# Designing a minibinder for a NifU N-terminal domain protein

The target is the NIF system FeS cluster assembly NifU N-terminal domain-containing protein from Gammaproteobacteria.

Target sequence: MSSRNAVIDRFLTPAHAAADSDIDQWHNESVQQTPGADAWCRLLVQPVCAHSYRARFWAYGPPAVIAAADWLCEQVERDGIEVTARIKPGDVAAALDLAASERHIGILVIDALATAASNLGR

Starting binder: MLTKKELAAKIREPRAWLEENAPEVEEALVDALAPMLEGGPPDPDGIERALDRMSPPVREEFKRRRPKLYDVLSQAVRAKRR

Structure prediction before any mutation:
Amino acid sequence: MSSRNAVIDRFLTPAHAAADSDIDQWHNESVQQTPGADAWCRLLVQPVCAHSYRARFWAYGPPAVIAAADWLCEQVERDGIEVTARIKPGDVAAALDLAASERHIGILVIDALATAASNLGR
Amino acid sequence: MLTKKELAAKIREPRAWLEENAPEVEEALVDALAPMLEGGPPDPDGIERALDRMSPPVREEFKRRRPKLYDVLSQAVRAKRR
């Protein structure tokens, strides 16, 4: 019950939501979509300098999708793209206290990040 | 469980500006977002109608006060055109 508040709070105040103008300026992105569900996530990752990144998201679906994408962008900006080797879908679920029925959301956003990391031209 | 009243309070932070200046817009927005109280996606058609009810000055002030919320709402409306 109270765990839904954390998800809703991130949905309503998502620090890393992409503005329309951000999307036109970015070169590395990943789009993941849950088959048969109306949910998708696009992560935009841009190097700023060595080991420092700017991360934004464009996502649609249940509010946990927006919350998960926002949390993950926060991790990338704090700890670098190297988080892709450490953070698993279960970590997303634990950070947001997601229900078992929402486990696929962690998979969605982690897959988007892994693809974005792969696309950074390295 | 989060109620519609609590959702409205979160939308109107920090100062209840929307309630004072465009209460019918606030009501429409709360109704469009209500599905997320049960874990579902918000209603993009409802979001679009709520944004369209804003006069240009109200829309600009909302964007200024809640820029990231506005971005998410805009994303939902654009997603329905895919």
């Amino acid at each position: 019950m109270s765990s839904r508040n954390a998800v809703i709070d991130r949905f309503l105040t998502p620090a890393h939501a992409a503005a329309d103008s951000d999307i036109d300026q970015w070169h590395n992105e990943s789009v993941q979509q849950t088959p048969g569900a109306d949910a998708w996530c696009r992560l935009l990752v841009q190097p700023v300098c060595a080991h420092s990144y700017r991360a934004r998201f464009w996502a649609y679906g249940p509010p946990a999708v927006i919350a998960a994408a926002d949390w993950l962008c926060e991790q990338v900006e704090r700890d670098g793209i190297e988080v892709t080797a450490r953070i698993k879908p279960g970590d997303v679920a634990a950070a947001l206290d997601l229900a078992a029925s929402e486990r696929h959301i962690g998979i969605l956003v982690i897959d988007a990040l892994a693809t974005a990391a792969s696309n950074l031209g390295r | 469980m989060l109620t519609k009243k609590e959702l409205a309070a979160k939308i109107r932070e920090p100062r209840a500006w929307l309630e004072e200046n465009a209460p019918e817009v606030e009501e429409a927005l709360v109704d469009a977002l209500a599905p997320m109280l049960e874990g579902g996606p918000p209603d993009p058609d409802g979001i679009e109608r709520a944004l369209d009810r804003m006069s240009p000055p109200v829309r600009e002030e909302f964007k200024r006060r809640r820029p990231k919320l506005y971005d998410v709402l805009s994303q939902a409306v654009r997603a329905k055109r895919r």

All structures and binding outcomes here are computed, and none has been tested by experiment.

## The binder's loops and helix 6

The first candidate changes G to R at binder position 40. Against the baseline, meaning the best design so far, it is predicted to bind tighter. Both residues only graze the target's P62 and P63, so contacts do not explain the gain. R40 is carried forward.

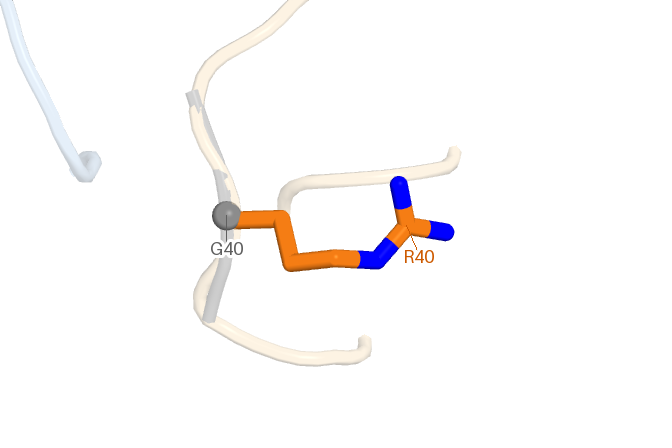
G to R at position 40, with the old side chain gray and the new one orange; target residues, blue in other close-ups, are too distant to appear. Each close-up shows one of several predicted models, with close polar atoms joined by dashes; only those that persist from model to model count as bonds in the text.

The next candidate combines R to W at position 66, K to E at 68 and K to R at 80. It is predicted to be a much weaker binder than the baseline. Originally, R66 hydrogen-bonds to the backbone of target L12, while K68 rests against target P14 and A15 and bonds to the A17 backbone. Position 80 has no steady contact. The variant cannot be placed reliably, so the cause is uncertain, and all three mutations are dropped.

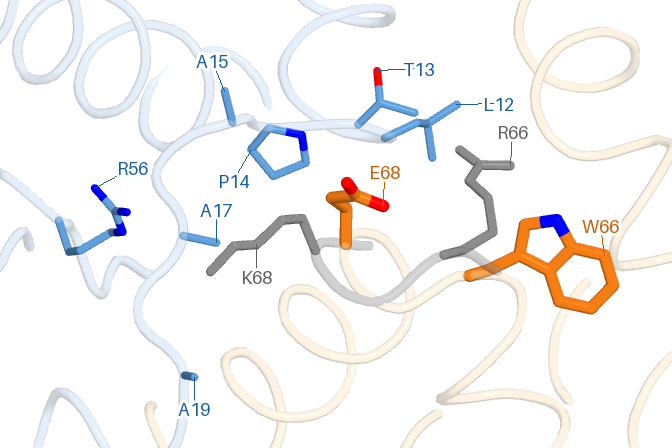
R to W at position 66 and K to E at 68, beside target L12, P14, A15 and A17.

The effect of L to V at position 69 is predicted to be much weaker binding. This helix 6 leucine lies against target L12. Valine is shorter and less suited to helices, which may matter, although the variant's pose is uncertain. L69 stays.

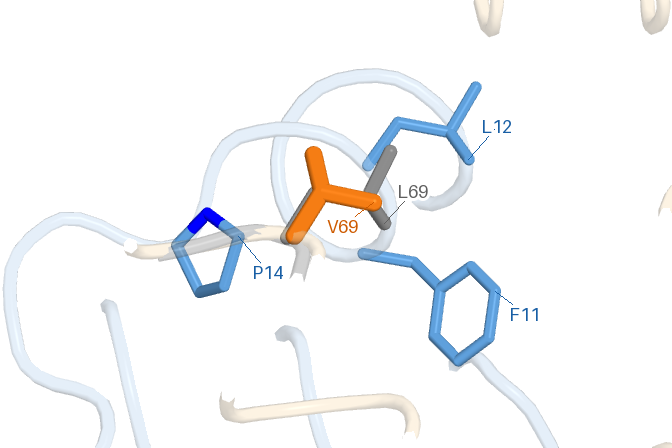
L to V at position 69, near target F11, L12 and P14.

With K to V at position 68, predicted affinity falls sharply. Valine removes a positive charge near target R56, but its side chain cannot hydrogen-bond to the A17 backbone. That bond may outweigh the repulsion, though again no dependable pose emerges. K68 stays.

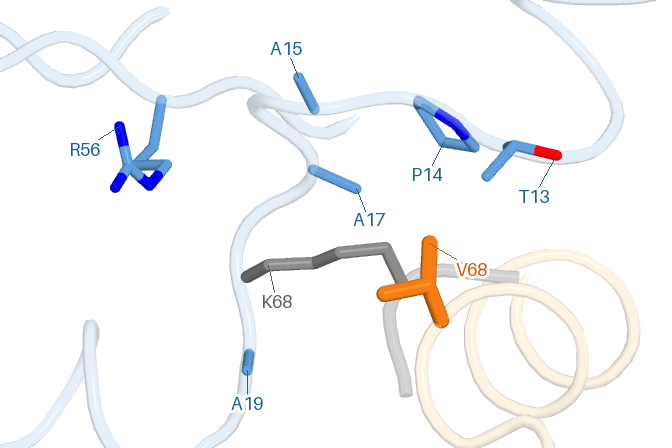
K to V at position 68, near target P14, A15, A17 and R56.

## Helix 3 and the rim of the interface

Owing to L to M at position 33, the modelled complex weakens. The helix 3 leucine sits against target F11, and flexible methionine may fit that ring less snugly. Without a trustworthy pose this remains a guess. L33 is retained.

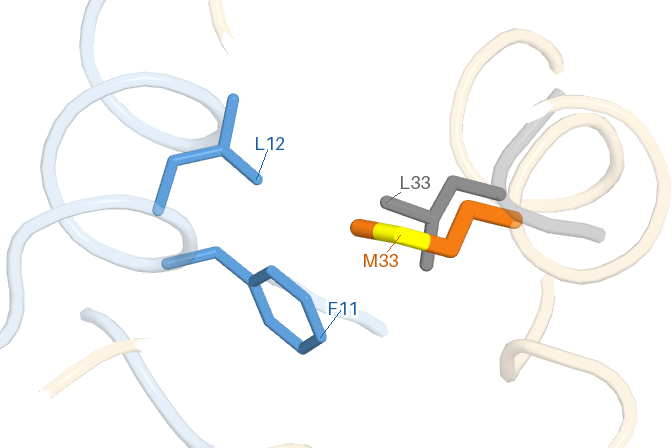
L to M at position 33, beside target F11 and L12.

Another candidate carries E to D at position 38, D to A at 71 and S to M at 74. It seems, in the prediction, to bind more strongly than the baseline. Position 38 has no steady contact either way. At 71, packing against target A19 gives way to a light touch along A17 to A19, and 74 loses its faint contact with target D20. Removing an acid near D20 might help, but no mutation is isolated. All three enter the baseline.

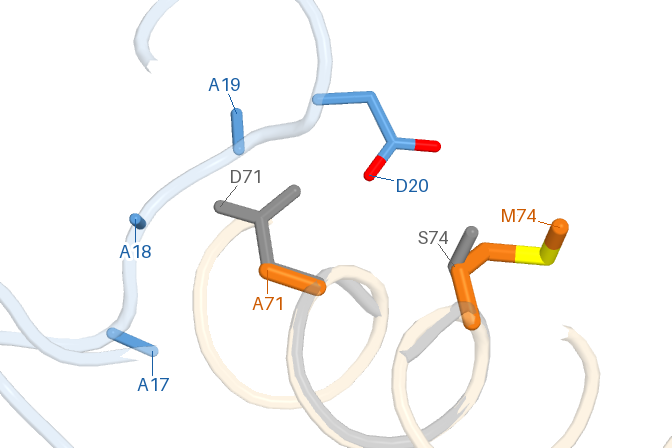
D to A at position 71 and S to M at 74, near target A17 to D20.

For R to I at position 66 versus the baseline, predicted binding is about the same. The hydrogen bond to the backbone of target L12 disappears with no replacement, so it appears dispensable. The baseline keeps R66.

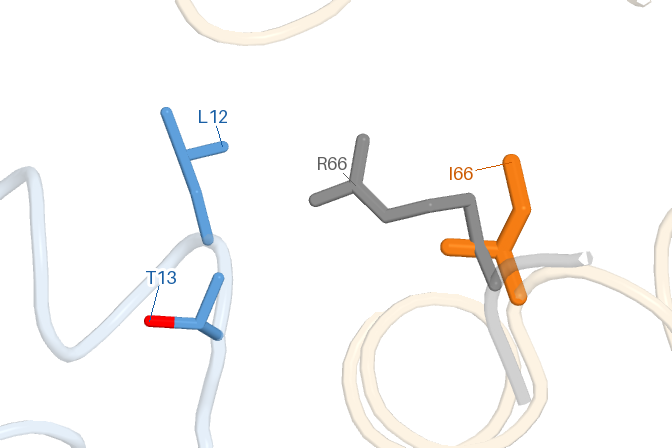
R to I at position 66, near target L12 and T13.

The variant with M to A at position 36, P to E at 44 and K to D at 68 is predicted to be a weaker binder than the baseline. A36 still meets target F11 and P63 but no longer reaches I8. E44 adds a hydrogen bond to target Y60, yet binder P41 and P42 lose their hold on that tyrosine. D68 touches target T13 and P14 but gives up the backbone bonds to A15 and A17. Any of these losses could contribute, and the set is discarded.

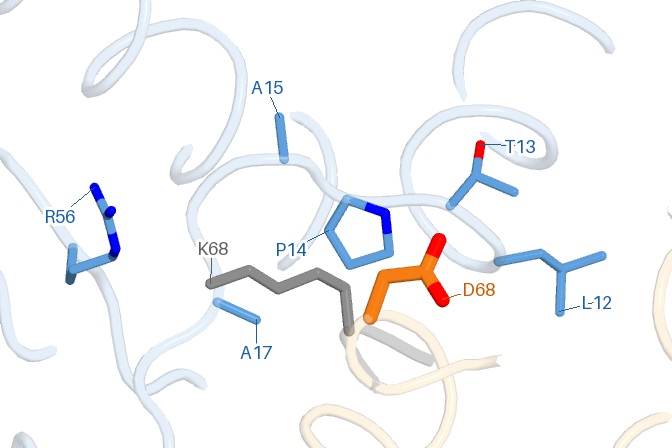
K to D at position 68, near target T13, P14, A15, A17 and R56.

The effect of R to L at position 15 is predicted to be stronger binding. Neither residue steadily touches the target, but the surroundings shift. Binder L7 gains target R4 and binder P14 gains target L12, while binder L2 loses I8 and both K10 and R66 release L12. The benefit is presumably indirect. L15 joins the baseline.

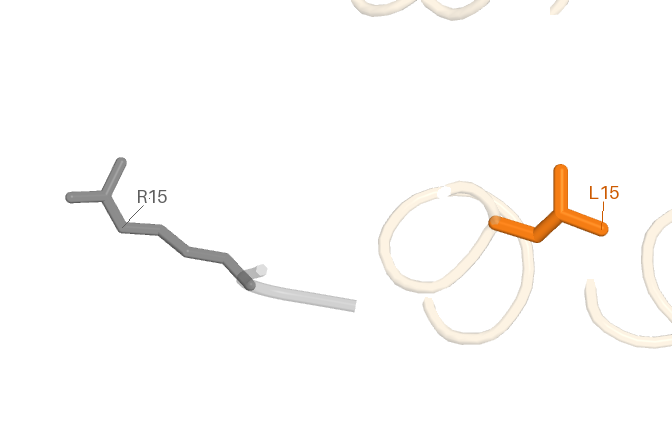
R to L at position 15, with the old binder laid onto the new pose and no target residue close enough to draw.

## The target's strands and N-terminal helix

With Q to L at position 75, predicted affinity falls steeply. This helix 6 glutamine hydrogen-bonds to the backbone of target A18, F57 and A59 and lies against W58. Leucine keeps only the W58 packing, and binder P41, P42 and P44 lose contacts with target Y60. The amide, which can both donate and accept hydrogen bonds, probably anchors this region. Q75 stays.

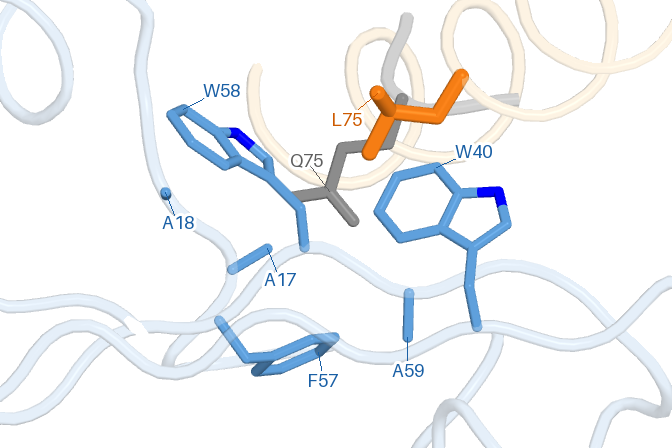
Q to L at position 75, among target A18, F57, W58 and A59.

Owing to K to F at position 10, R to Y at 40 and A to L at 71, the modelled complex weakens greatly. K10 hydrogen-bonds to target N5 and forms a salt bridge with D9, whereas F10 only packs against I8. Y40 remains marginal, and L71 adds packing against target A17 and A19. The lost polar contacts are a plausible cause, though not an isolated one. None of these mutations is kept.

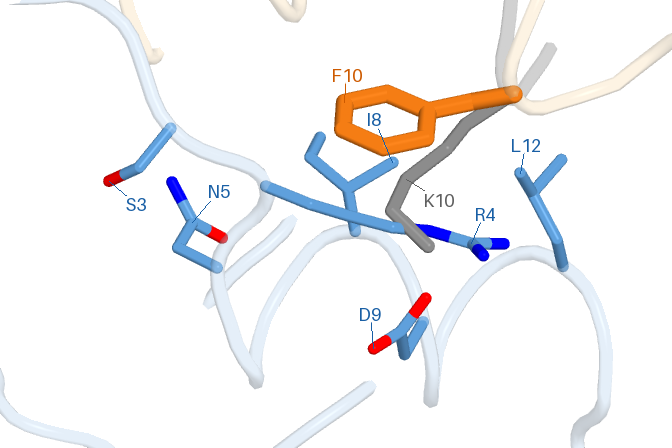
K to F at position 10, near target N5, I8 and D9.

The following candidate has K to H at position 10, P to F at 44 and R to I at 82. It appears to bind far less strongly than the baseline in the model. Histidine, usually uncharged, hydrogen-bonds to target D9 but loses the salt bridge and the N5 bond. F44 leaves target Y60, as does binder P41, and I82 abandons target W40 and W58. With losses in several places, no single mutation can be blamed. The baseline stands.

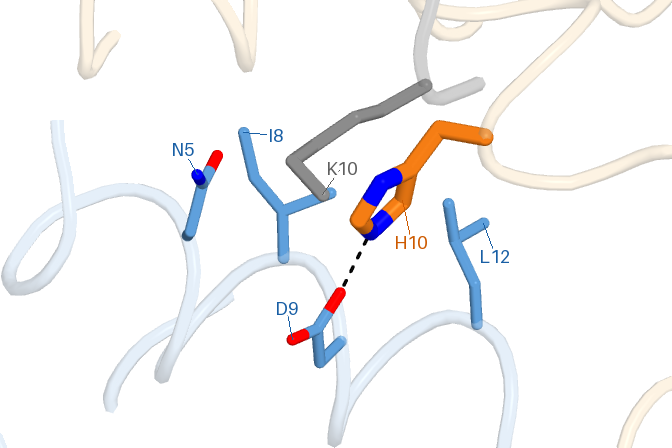
K to H at position 10, near target N5 and D9.

For P to Q at position 14 with N to K at 21, predicted binding is tighter than the baseline's. Position 14 shifts its contact from target L12 to T13, while 21 has no steady contact. Binder I11 now meets L12 and binder L2 regains I8, although L7 loses target R4. Replacing proline may relax helix 1, but the two mutations are not tested separately. Both are carried forward.

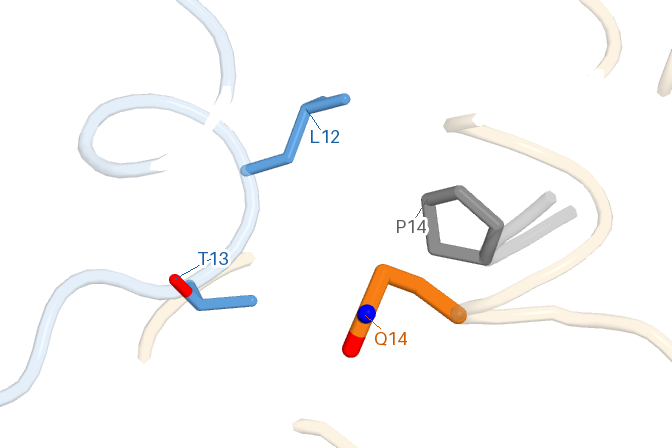
P to Q at position 14, beside target L12 and T13.

The variant with M to V at position 1, P to L at 41 and P to L at 44 is expected to be a far weaker binder than the baseline. V1 loses the packing against target M1. Both leucines still touch target Y60, but L41 loses P62, and binder P42 loses its packing and backbone hydrogen bond with Y60. The rigid prolines may hold this stretch in a shape that fits the tyrosine. The mutations are set aside.

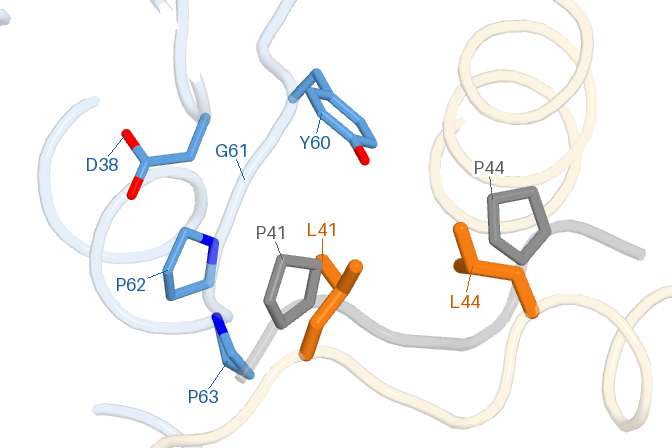
P to L at positions 41 and 44, near target Y60, G61 and P62.

## The binder's first helices and the target's P14 loop

The likely effect of W to F at position 17 is that predicted binding gets neither stronger nor weaker. Neither ring on helix 2 steadily contacts the target. Binder K10 gains target L12 and binder R78 loses W58, with no apparent net effect. W17 remains.

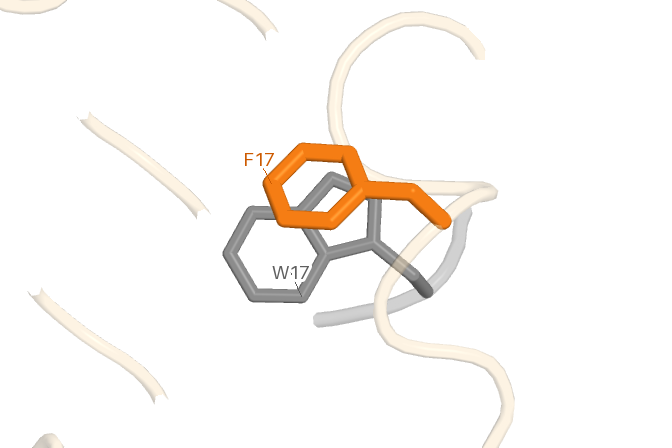
W to F at position 17, with no target residue close enough to draw.

With K to E at position 5, predicted affinity stays about where it was. This helix 1 position has no steady target contact, which probably explains why it tolerates charge reversal. K5 remains.

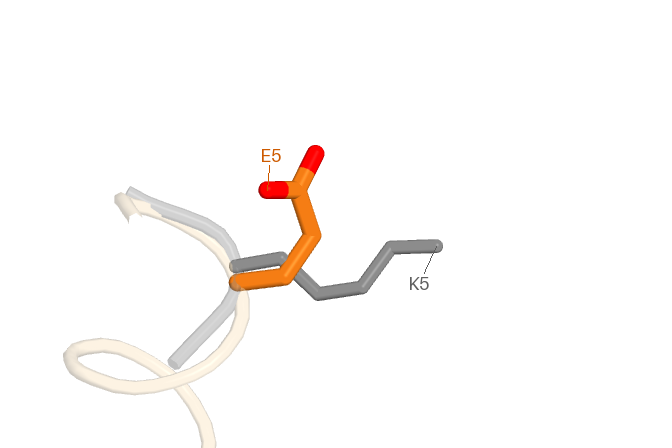
K to E at position 5, with no target residue near enough to show.

After Q to N at position 14, D to A at 38 and K to Q at 68, the modelled complex holds about as well as before. N14 only brushes target L12 and T13, and position 38 still grazes target R4. Q68 packs along target P14 to A17 and bonds to the backbone of A15, H16 and A17. This suggests that hydrogen bonding matters more than charge at 68, although the other mutations could mask an effect. The baseline is unchanged.

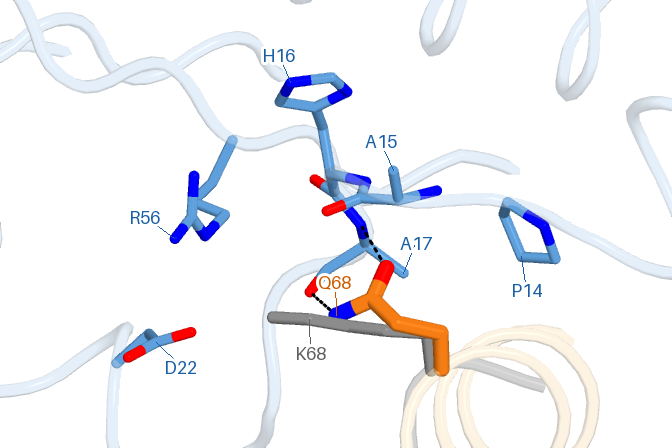
K to Q at position 68, along target P14, A15, H16 and A17.

## What the target wants from a binder

The best design is the baseline established by Q14 and K21, which also carries L15, D38, R40, A71 and M74. It is predicted to bind far better than the starting binder, with a confidently modelled interface.

Final binder: MLTKKELAAKIREQLAWLEEKAPEVEEALVDALAPMLDGRPPDPDGIERALDRMSPPVREEFKRRRPKLYAVLMQAVRAKRR

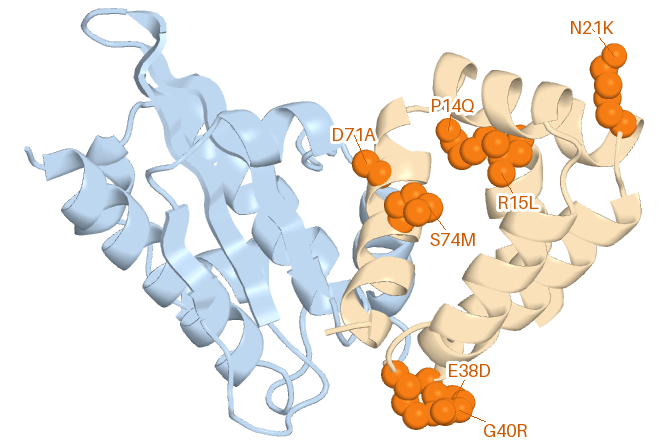
The final complex, with the target pale blue, the binder pale orange and side chains that differ from the start shown as orange spheres.

The predictions favor nonpolar side chains over the target's F11, L12 and P63, supplied by binder L33, M36, L69 and V72. Even conservative replacements at 33 and 69 are disfavored. Around target Y60, they favor prolines at binder positions 41, 42 and 44, although the evidence comes from combined mutations and position 42 is never varied.

The target's exposed backbone calls for polar partners: glutamine at binder position 75, and a long hydrogen-bond donor at 68, either lysine or apparently glutamine. Binder K10 and R78 complement the target's acidic D9 and D20, though neither is tested alone.

The predictions argue against nonpolar replacements at 68 and 75 and, less directly, against an acid at 68 or a lost charge at 10. Binder positions 5, 17 and 66 tolerate the single mutations tried. The predicted gains come from the rim and beyond, so the favored approach is to preserve the central contacts and vary their surroundings.